User: What is the starting design, and how does it sit?

The target is a DUF732 domain-containing protein from Nocardiopsaceae: MRALTATLAALALTAATACGNSGPDLPEHEQAFLDALYEDAKQAGSGIHGLGDQDNLDLGYAVCEDLADGMAPTDVVASLQPAGEETPISKVASSLVGHADVYLCDTDE

The starting nanobody is: QVQLVESGGALVQPGGSLRLSCAASGFAVRDGRMRWYRQAPGKEREWVAGMDSRFDIISYEDSVKGRFTISRDDARNTVYLQMNSLKPEDTAVYYCNVRLGGSYWGQGTQVTVSS

Predicted starting complex, target first:
């Protein structure tokens, strides 16, 4: 019976658990924000991914600054929606504020 | 040193117009997230209008849409709020604000809409 080689695979699996953040260039909370935003943008028909990841993160952190200044969340959403014209940002403004609050505003990074 | 100085507040009749100015020093207004707020007596300060030049966003609180216009003059380093069709409910101290890694405020200018 040659069933004794399985022990080496178990150690390799624990060492090869791609722990955490070694894959993407971004912290996990920033990647989670972008993933949630882009998923909602797909449903809303928004091209917000075209701004690029860093600009979308900067926009999310700008939301955090507004909330920290005591701006009501509904006013933060309105501040992302220009009068008379839909934009990639305005189409997902509510989602952007909500996801920033969940993923970006409670961290030091 | 960042400094914001508002001017142009006055007493006007309902239906009148005013233009407020926010003269900035210590930074270029094209680089900041510029905002107008207002505070009526006994109320909390509320956002009125914003200008974010990085993303080309100009936005307004619902009650002022179509009546107020925010604009910028980079040569004068000044942000404006054109206020048309003024109502008694627009009576407040108006503040200019900028976000530049921190929040900076002017001293405010009084707007009073009354017959």
């Amino acid at each position: 019976m040659r069933a004794l080689t399985a022990t080496l695979a178990a150690l390799a699996l624990t060492a090869a658990t791609a722990c955490g953040n070694s894959g993407p260039d971004l912290p996990e909370h920033e990647q989670a924000f972008l993933d949630a935003l882009y998923e909602d943008a797909k449903q809303a028909g928004s091209g917000i991914h075209g701004l690029g990841d860093q600009d979308n993160l900067d926009l999310g952190y700008a939301v955090c600054e507004d909330l920290a200044d005591g701006m009501a969340p509904t006013d933060v959403v309105a501040s992302l929606q220009p009068a008379g014209e839909e934009t990639p940002i305005s189409k997902v403004a509510s989602s952007l504020v909500g996801h920033a609050d969940v993923y970006l505003c409670d961290t030091d990074e | 040193q960042v400094q914001l100085v508002e001017s142009g507040g006055a007493l006007v009749q309902p239906g009148g117009s005013l233009r407020l100015s926010c003269a900035a020093s210590g930074f270029a207004v094209r680089d900041g997230r510029m905002r107008w707020y207002r505070q009526a007596p006994g109320k909390e300060r509320e956002w009125v209008a914003g200008m974010d030049s990085r993303f080309d966003i100009i936005s307004y609180e619902d009650s002022v849409k179509g009546r107020f216009t925010i604009s910028r003059d980079d040569a004068r380093n000044t942000v404006y709020l054109q206020m048309n069709s003024l109502k008694p409910e627009d009576t407040a101290v108006y503040y200019c604000n900028v976000r530049l890694g921190g929040s900076y405020w002017g001293q405010g200018t009084q707007v009073t809409v009354s017959s």

Advisor: It lies against a largely helical, acidic surface. Binder Arg33, Arg35 and Arg99 form salt bridges around target Glu65, Asp66 and Asp69, while binder Arg54 pairs with target Asp55 and Asp58. The binder's Trp47 and Phe55 cover nonpolar patches. Numbering runs sequentially along each chain, without an antibody scheme. All structures and effects here are model predictions, untested by experiment.

User: What happens on changing binder arginine 35 to serine?

Advisor: This CDR1 arginine pairs with target Asp66. The change is predicted to be deleterious, so the starting design remains the current lead. The mutant has no reliable pose, leaving the cause uncertain.

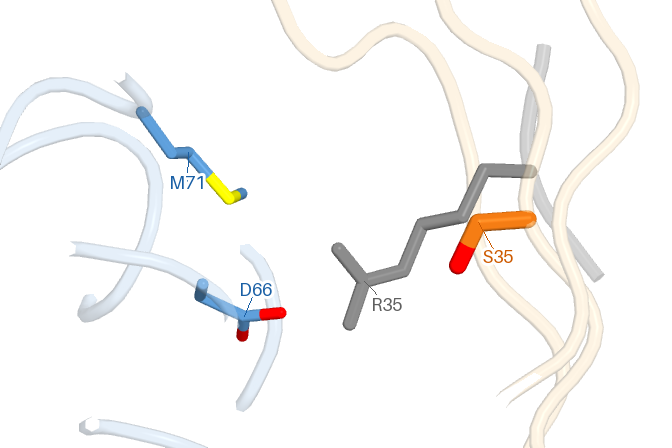
Arginine 35 to serine near target Asp66 and Met71, with the old side chain gray, the new orange and target residues blue. Each close-up shows one of several predicted models, with close polar atoms joined by dashes; some don't hold up in repeat predictions, and the text doesn't count them.

User: What about serine 53 to glutamate with arginine 99 to lysine?

Advisor: Binder Ser53, in CDR2, has no lasting contact; Arg99, in CDR3, pairs with target Glu65 and Asp69. Predicted binding is stronger, and this becomes the current lead. Glu53 makes no steady contact either, while Lys99 bridges target Asp66 and Asp69 and rests against Glu65. Lysine may fit this acidic cluster better, but neither change can be credited alone.

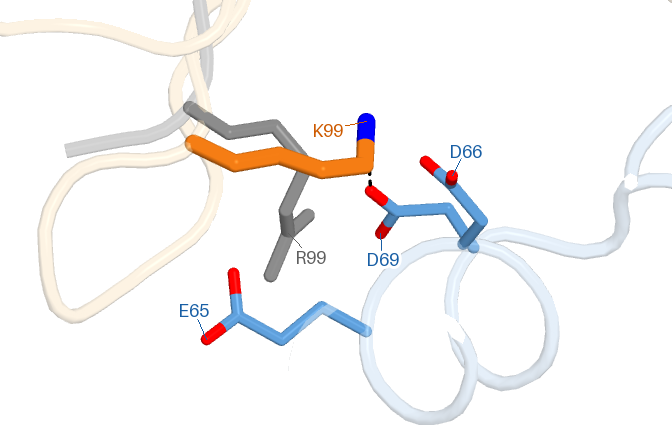
Arginine 99 to lysine beside target Glu65, Asp66 and Asp69.

User: And isoleucine 57 to leucine with lysine 99 to tyrosine?

Advisor: Binder Ile57, in CDR2, packs against target Leu80 and Ile89, while Lys99 holds those aspartates. The mutant is expected to be a much weaker binder. No dependable pose emerges. Losing the positive charge is a plausible cause, though the leucine could contribute.

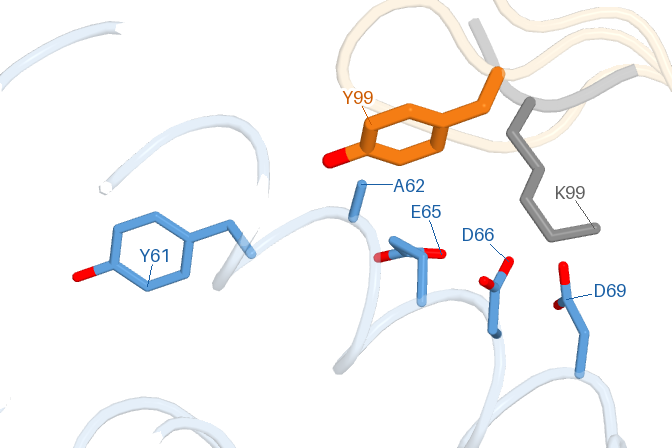
Lysine 99 to tyrosine near target Glu65, Asp66 and Asp69.

User: How does arginine 54 to lysine fare?

Advisor: This CDR2 arginine bridges target Asp55 and Asp58 and leans on the latter. The change is predicted to be neutral, and the current lead stands. Lysine loses the packing but keeps the salt bridges, suggesting that charge is what counts here.

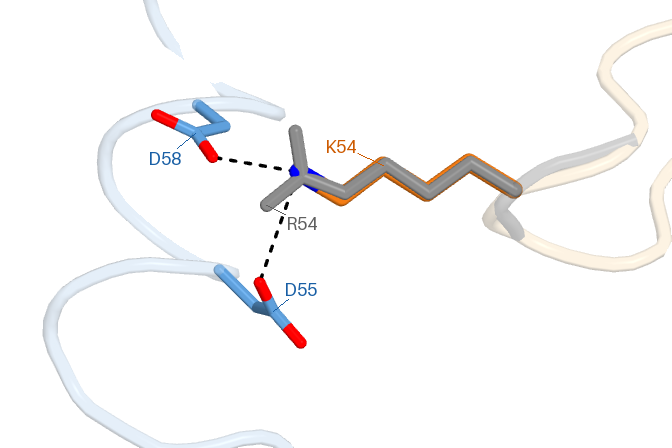
Arginine 54 to lysine beside target Asp55 and Asp58.

User: What does aspartate 52 to phenylalanine do?

Advisor: Binder Asp52, in CDR2, has no steady partner. Computed binding goes up, making this the current lead. The ring packs against target Leu59 and Ala62, probably adding nonpolar burial while removing a negative charge near an acidic surface. The gain comes despite binder Tyr37 leaving target Met71 and binder Lys99 leaving target Asp66.

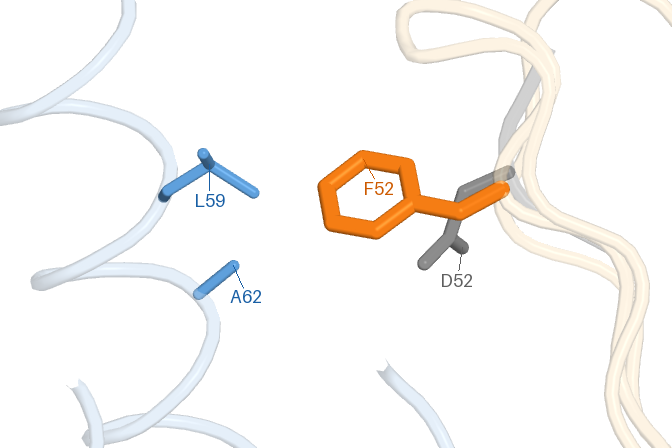
Aspartate 52 to phenylalanine beside target Leu59 and Ala62.

User: What about isoleucine 57 to tyrosine?

Advisor: The isoleucine sits against target Leu80 and Ile89. The change is expected to reduce affinity and is dropped. Tyrosine keeps those partners and adds target Pro82, so the contacts don't explain the loss; its bulk may fit poorly.

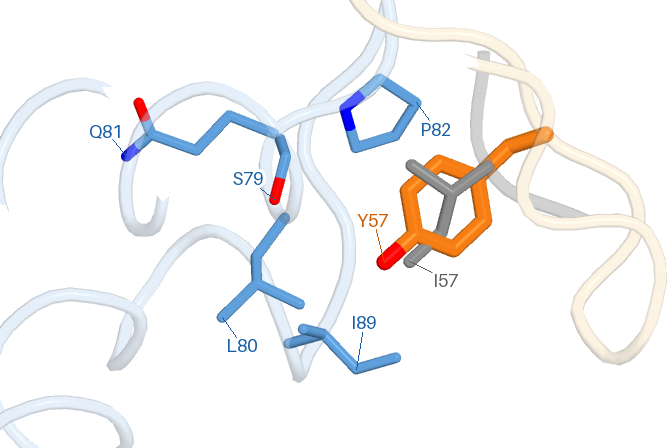
Isoleucine 57 to tyrosine among target Leu80, Pro82 and Ile89.

User: And arginine 35 to glycine?

Advisor: In the current lead, binder Arg35 bridges target Asp66 and Asp69. Glycine is predicted to be beneficial and is carried forward. It makes no steady contact, but binder Lys99 regains target Asp66, while binder Phe55 leaves target Leu51. Perhaps Arg35 and Lys99 compete for the same acids. Serine's loss comes in a design without Lys99, so either the background or the residue could explain the difference.

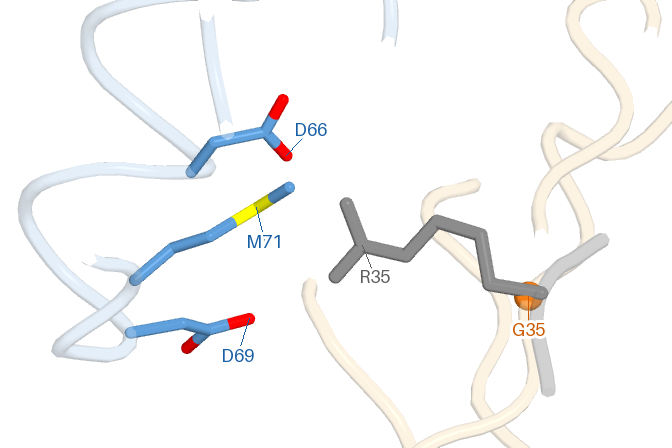
Arginine 35 to glycine near target Asp66, Asp69 and Met71.

User: What follows from arginine 54 to valine?

Advisor: The arginine still pairs with target Asp55 and Asp58. Predicted binding is weaker. Valine, short and uncharged, makes no lasting contact. Given lysine's neutral result, the missing charge is the likely cause.

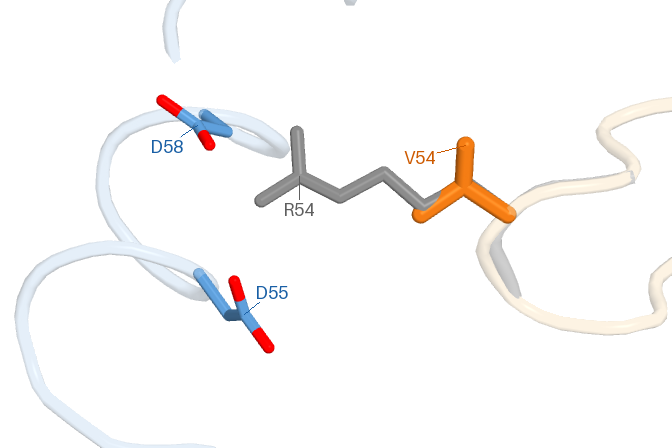
Arginine 54 to valine near target Asp55 and Asp58.

User: Suppose arginine 54 to lysine comes with phenylalanine 55 to leucine?

Advisor: Binder Arg54 holds those same aspartates, and neighbouring Phe55 lies against target Asp55, Leu59 and Ile89. Computed binding goes down sharply. Lysine keeps the salt bridges, while leucine touches only target Leu59 and Ile89. Since lysine alone is neutral in an earlier lead, suspicion falls on losing the ring.

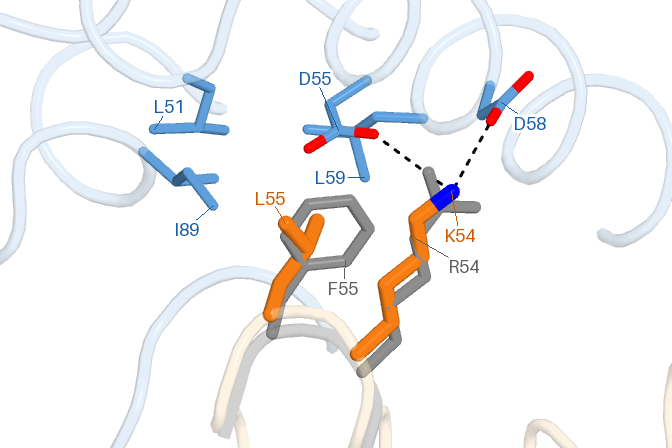
Arginine 54 to lysine and phenylalanine 55 to leucine near target Asp55, Asp58, Leu59 and Ile89.

User: How about lysine 99 to histidine?

Advisor: Binder Lys99 bridges target Asp66 and Asp69 and rests on Glu65. This mutant is expected to be a weaker binder. Histidine packs against and hydrogen-bonds to target Asp69 only. Shorter and mostly uncharged, it probably cannot replace the salt bridges.

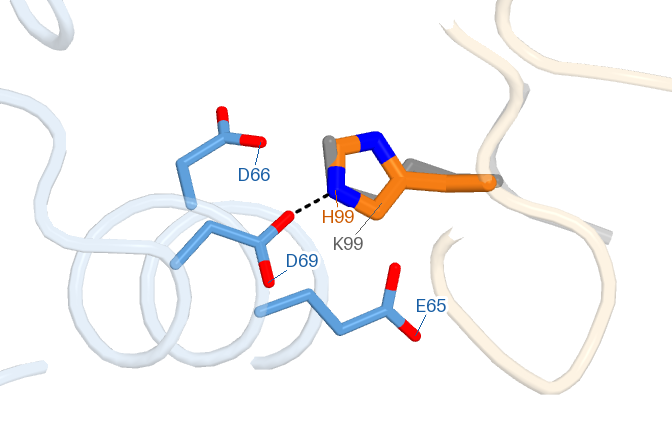
Lysine 99 to histidine beside target Glu65, Asp66 and Asp69.

User: What does isoleucine 57 to tyrosine do now that the binder carries Gly35?

Advisor: Ile57 still contacts target Leu80 and Ile89. The change is predicted to be strongly deleterious. Tyrosine leaves target Leu80, packs against Pro82, Thr87 and Ile89, and hydrogen-bonds to Thr87. Despite the new partners, this site seems to prefer a compact side chain.

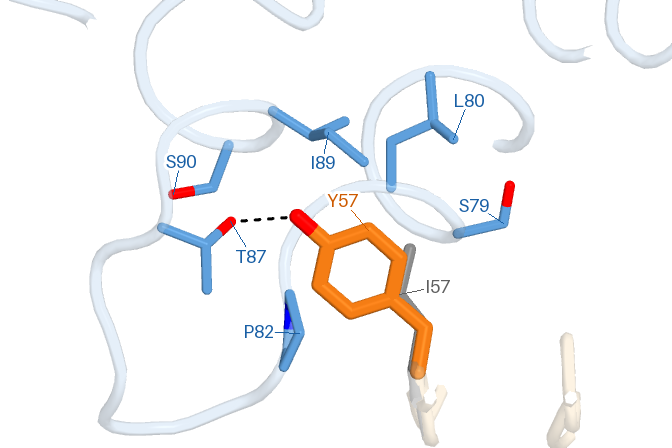
Isoleucine 57 to tyrosine among target Leu80, Pro82, Thr87 and Ile89.

User: And arginine 33 to serine?

Advisor: This CDR1 arginine bridges target Glu65 and Asp66 and hydrogen-bonds to the backbone of Ala62. Predicted binding is far weaker. The model cannot place the mutant confidently, plausibly because serine lacks the reach and charge to anchor it.

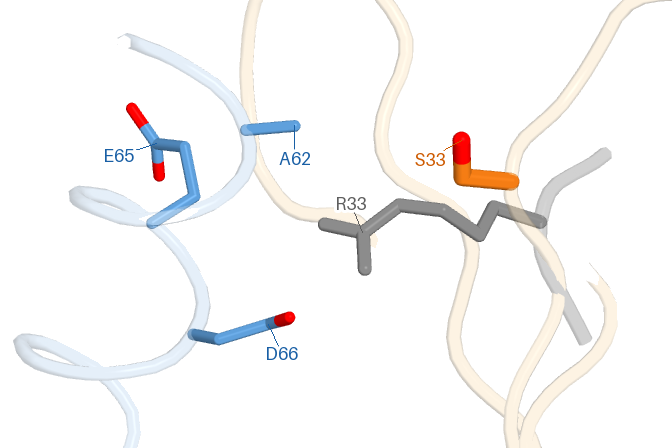
Arginine 33 to serine near target Ala62, Glu65 and Asp66.

User: What happens with lysine 99 to proline?

Advisor: The lysine engages target Glu65, Asp66 and Asp69. Proline is expected to reduce affinity greatly. It only grazes target Glu65 and Asp69. Binder Arg33 also loses its bridge to target Glu65, and binder Ser103 its hydrogen bond to target Asp69. Besides removing charge, proline may distort CDR3.

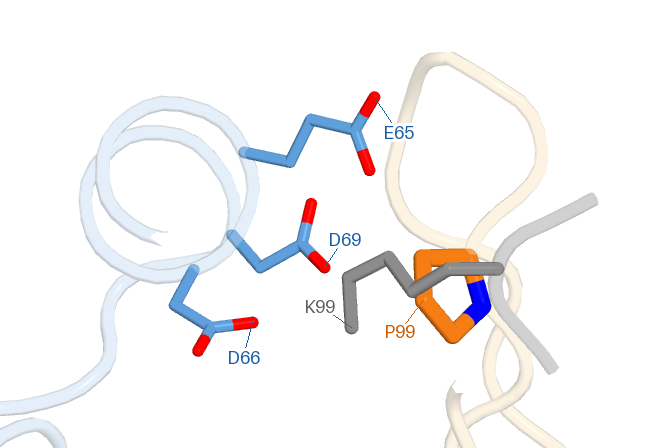
Lysine 99 to proline near target Glu65, Asp66 and Asp69.

User: What about phenylalanine 55 to arginine?

Advisor: The binder's ring covers target Asp55, Leu59 and Ile89. Computed binding drops steeply, and no trustworthy pose results. Although an aspartate is nearby, the patch is largely nonpolar and probably accommodates a charge poorly.

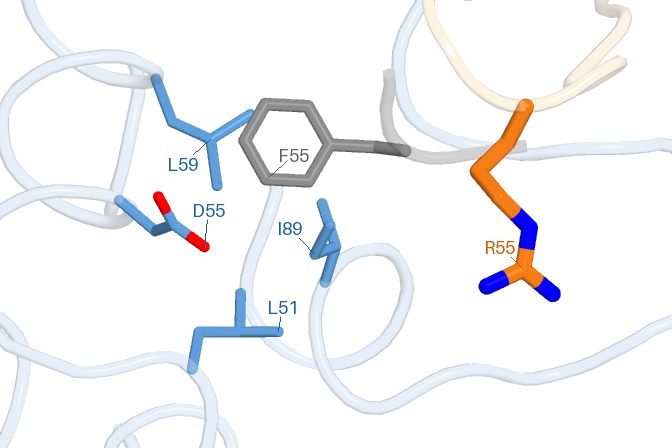
Phenylalanine 55 to arginine, laid onto the earlier design's pose, near target Leu51, Asp55, Leu59 and Ile89.

User: And arginine 33 to asparagine with serine 103 to proline?

Advisor: Binder Arg33 holds target Ala62, Glu65 and Asp66; Ser103, in CDR3, hydrogen-bonds to target Asp69. The pair is predicted to be highly deleterious. The pose is uncertain. Losing Arg33 could suffice, judging by the serine mutant there, but proline's share is unknown.

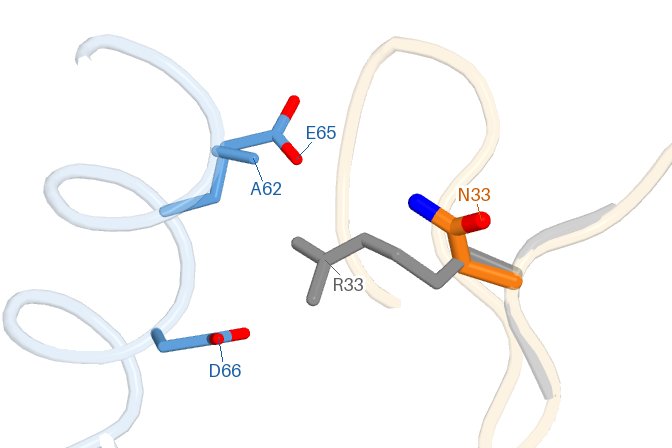
Arginine 33 to asparagine, laid onto the earlier design's pose, near target Ala62, Glu65 and Asp66.

User: How does phenylalanine 55 to lysine fare?

Advisor: The starting point is again the ring against target Asp55, Leu59 and Ile89. A much weaker binder is expected. As with arginine, no convincing pose appears, and a flexible, charged chain seems a poor substitute for a flat nonpolar face.

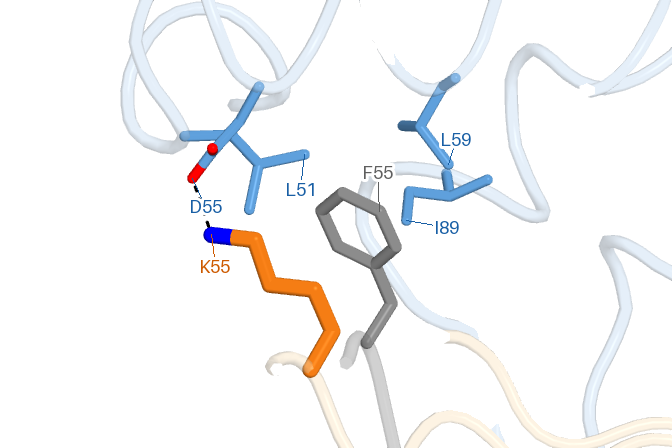
Phenylalanine 55 to lysine near target Leu51, Asp55, Leu59 and Ile89.

User: What about serine 59 to histidine?

Advisor: This CDR2 serine nestles against target Ser79 and hydrogen-bonds to its backbone. Predicted binding is much weaker. The mutant's placement is unreliable, but so close an approach may leave no room for a ring.

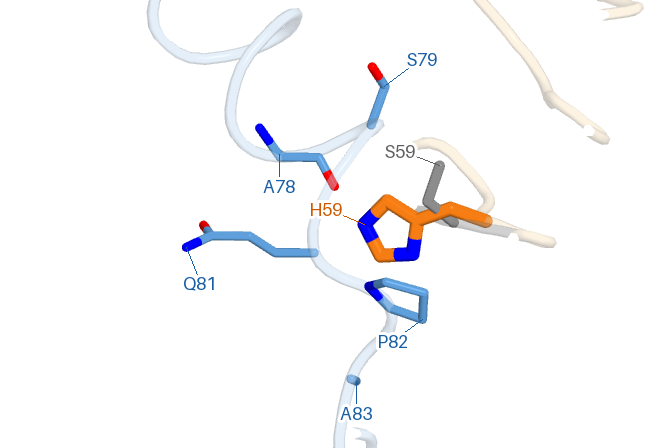
Serine 59 to histidine near target Ala78, Ser79 and Gln81.

User: And phenylalanine 55 to leucine by itself?

Advisor: Phenylalanine spans target Asp55, Leu59 and Ile89. Computed binding goes down substantially. Leucine keeps target Asp55 and Leu59 but misses Ile89. Binder Phe52 also slips off target Ala62, and binder Arg54 stops packing against target Asp58. Being nonpolar is apparently insufficient without the ring's size and shape.

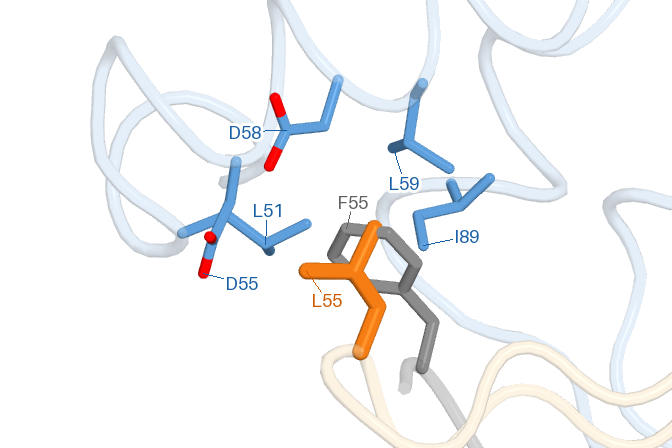
Phenylalanine 55 to leucine near target Asp55, Leu59 and Ile89.

User: Which design comes out best, and what does this target want?

Advisor: The best carries arginine 35 to glycine, aspartate 52 to phenylalanine, serine 53 to glutamate and arginine 99 to lysine. It is expected to be a far stronger binder than the start, and its interface is confidently modelled.

Its sequence is: QVQLVESGGALVQPGGSLRLSCAASGFAVRDGRMGWYRQAPGKEREWVAGMFERFDIISYEDSVKGRFTISRDDARNTVYLQMNSLKPEDTAVYYCNVKLGGSYWGQGTQVTVSS

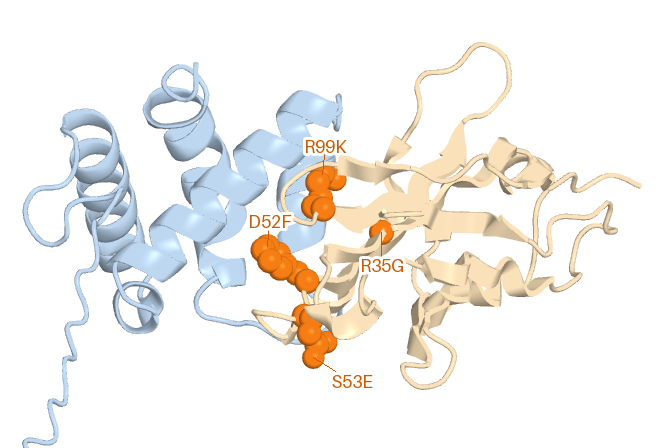
The final complex, with the target pale blue, the binder pale orange and side chains that differ from the start as orange spheres.

The predictions favor long, positive side chains facing the target's acids: binder Arg33 and Lys99 at target Glu65, Asp66 and Asp69, and binder Arg54 at target Asp55 and Asp58, where lysine alone is tolerated. More charge is not always better, since glycine is preferred to arginine at binder position 35 once Lys99 is present.

They also favor phenylalanines at binder positions 52 and 55 over target Leu59, a compact Ile57 against target Leu80 and Ile89, and a small Ser59 at the backbone of target Ser79. The binder's framework Trp47 and Trp105 add packing, though no mutant probes them. On the binder, the changes to avoid are removing the charge at 33, 54 or 99, putting leucine or a positive charge at 55, and placing bulky rings at 57 or 59.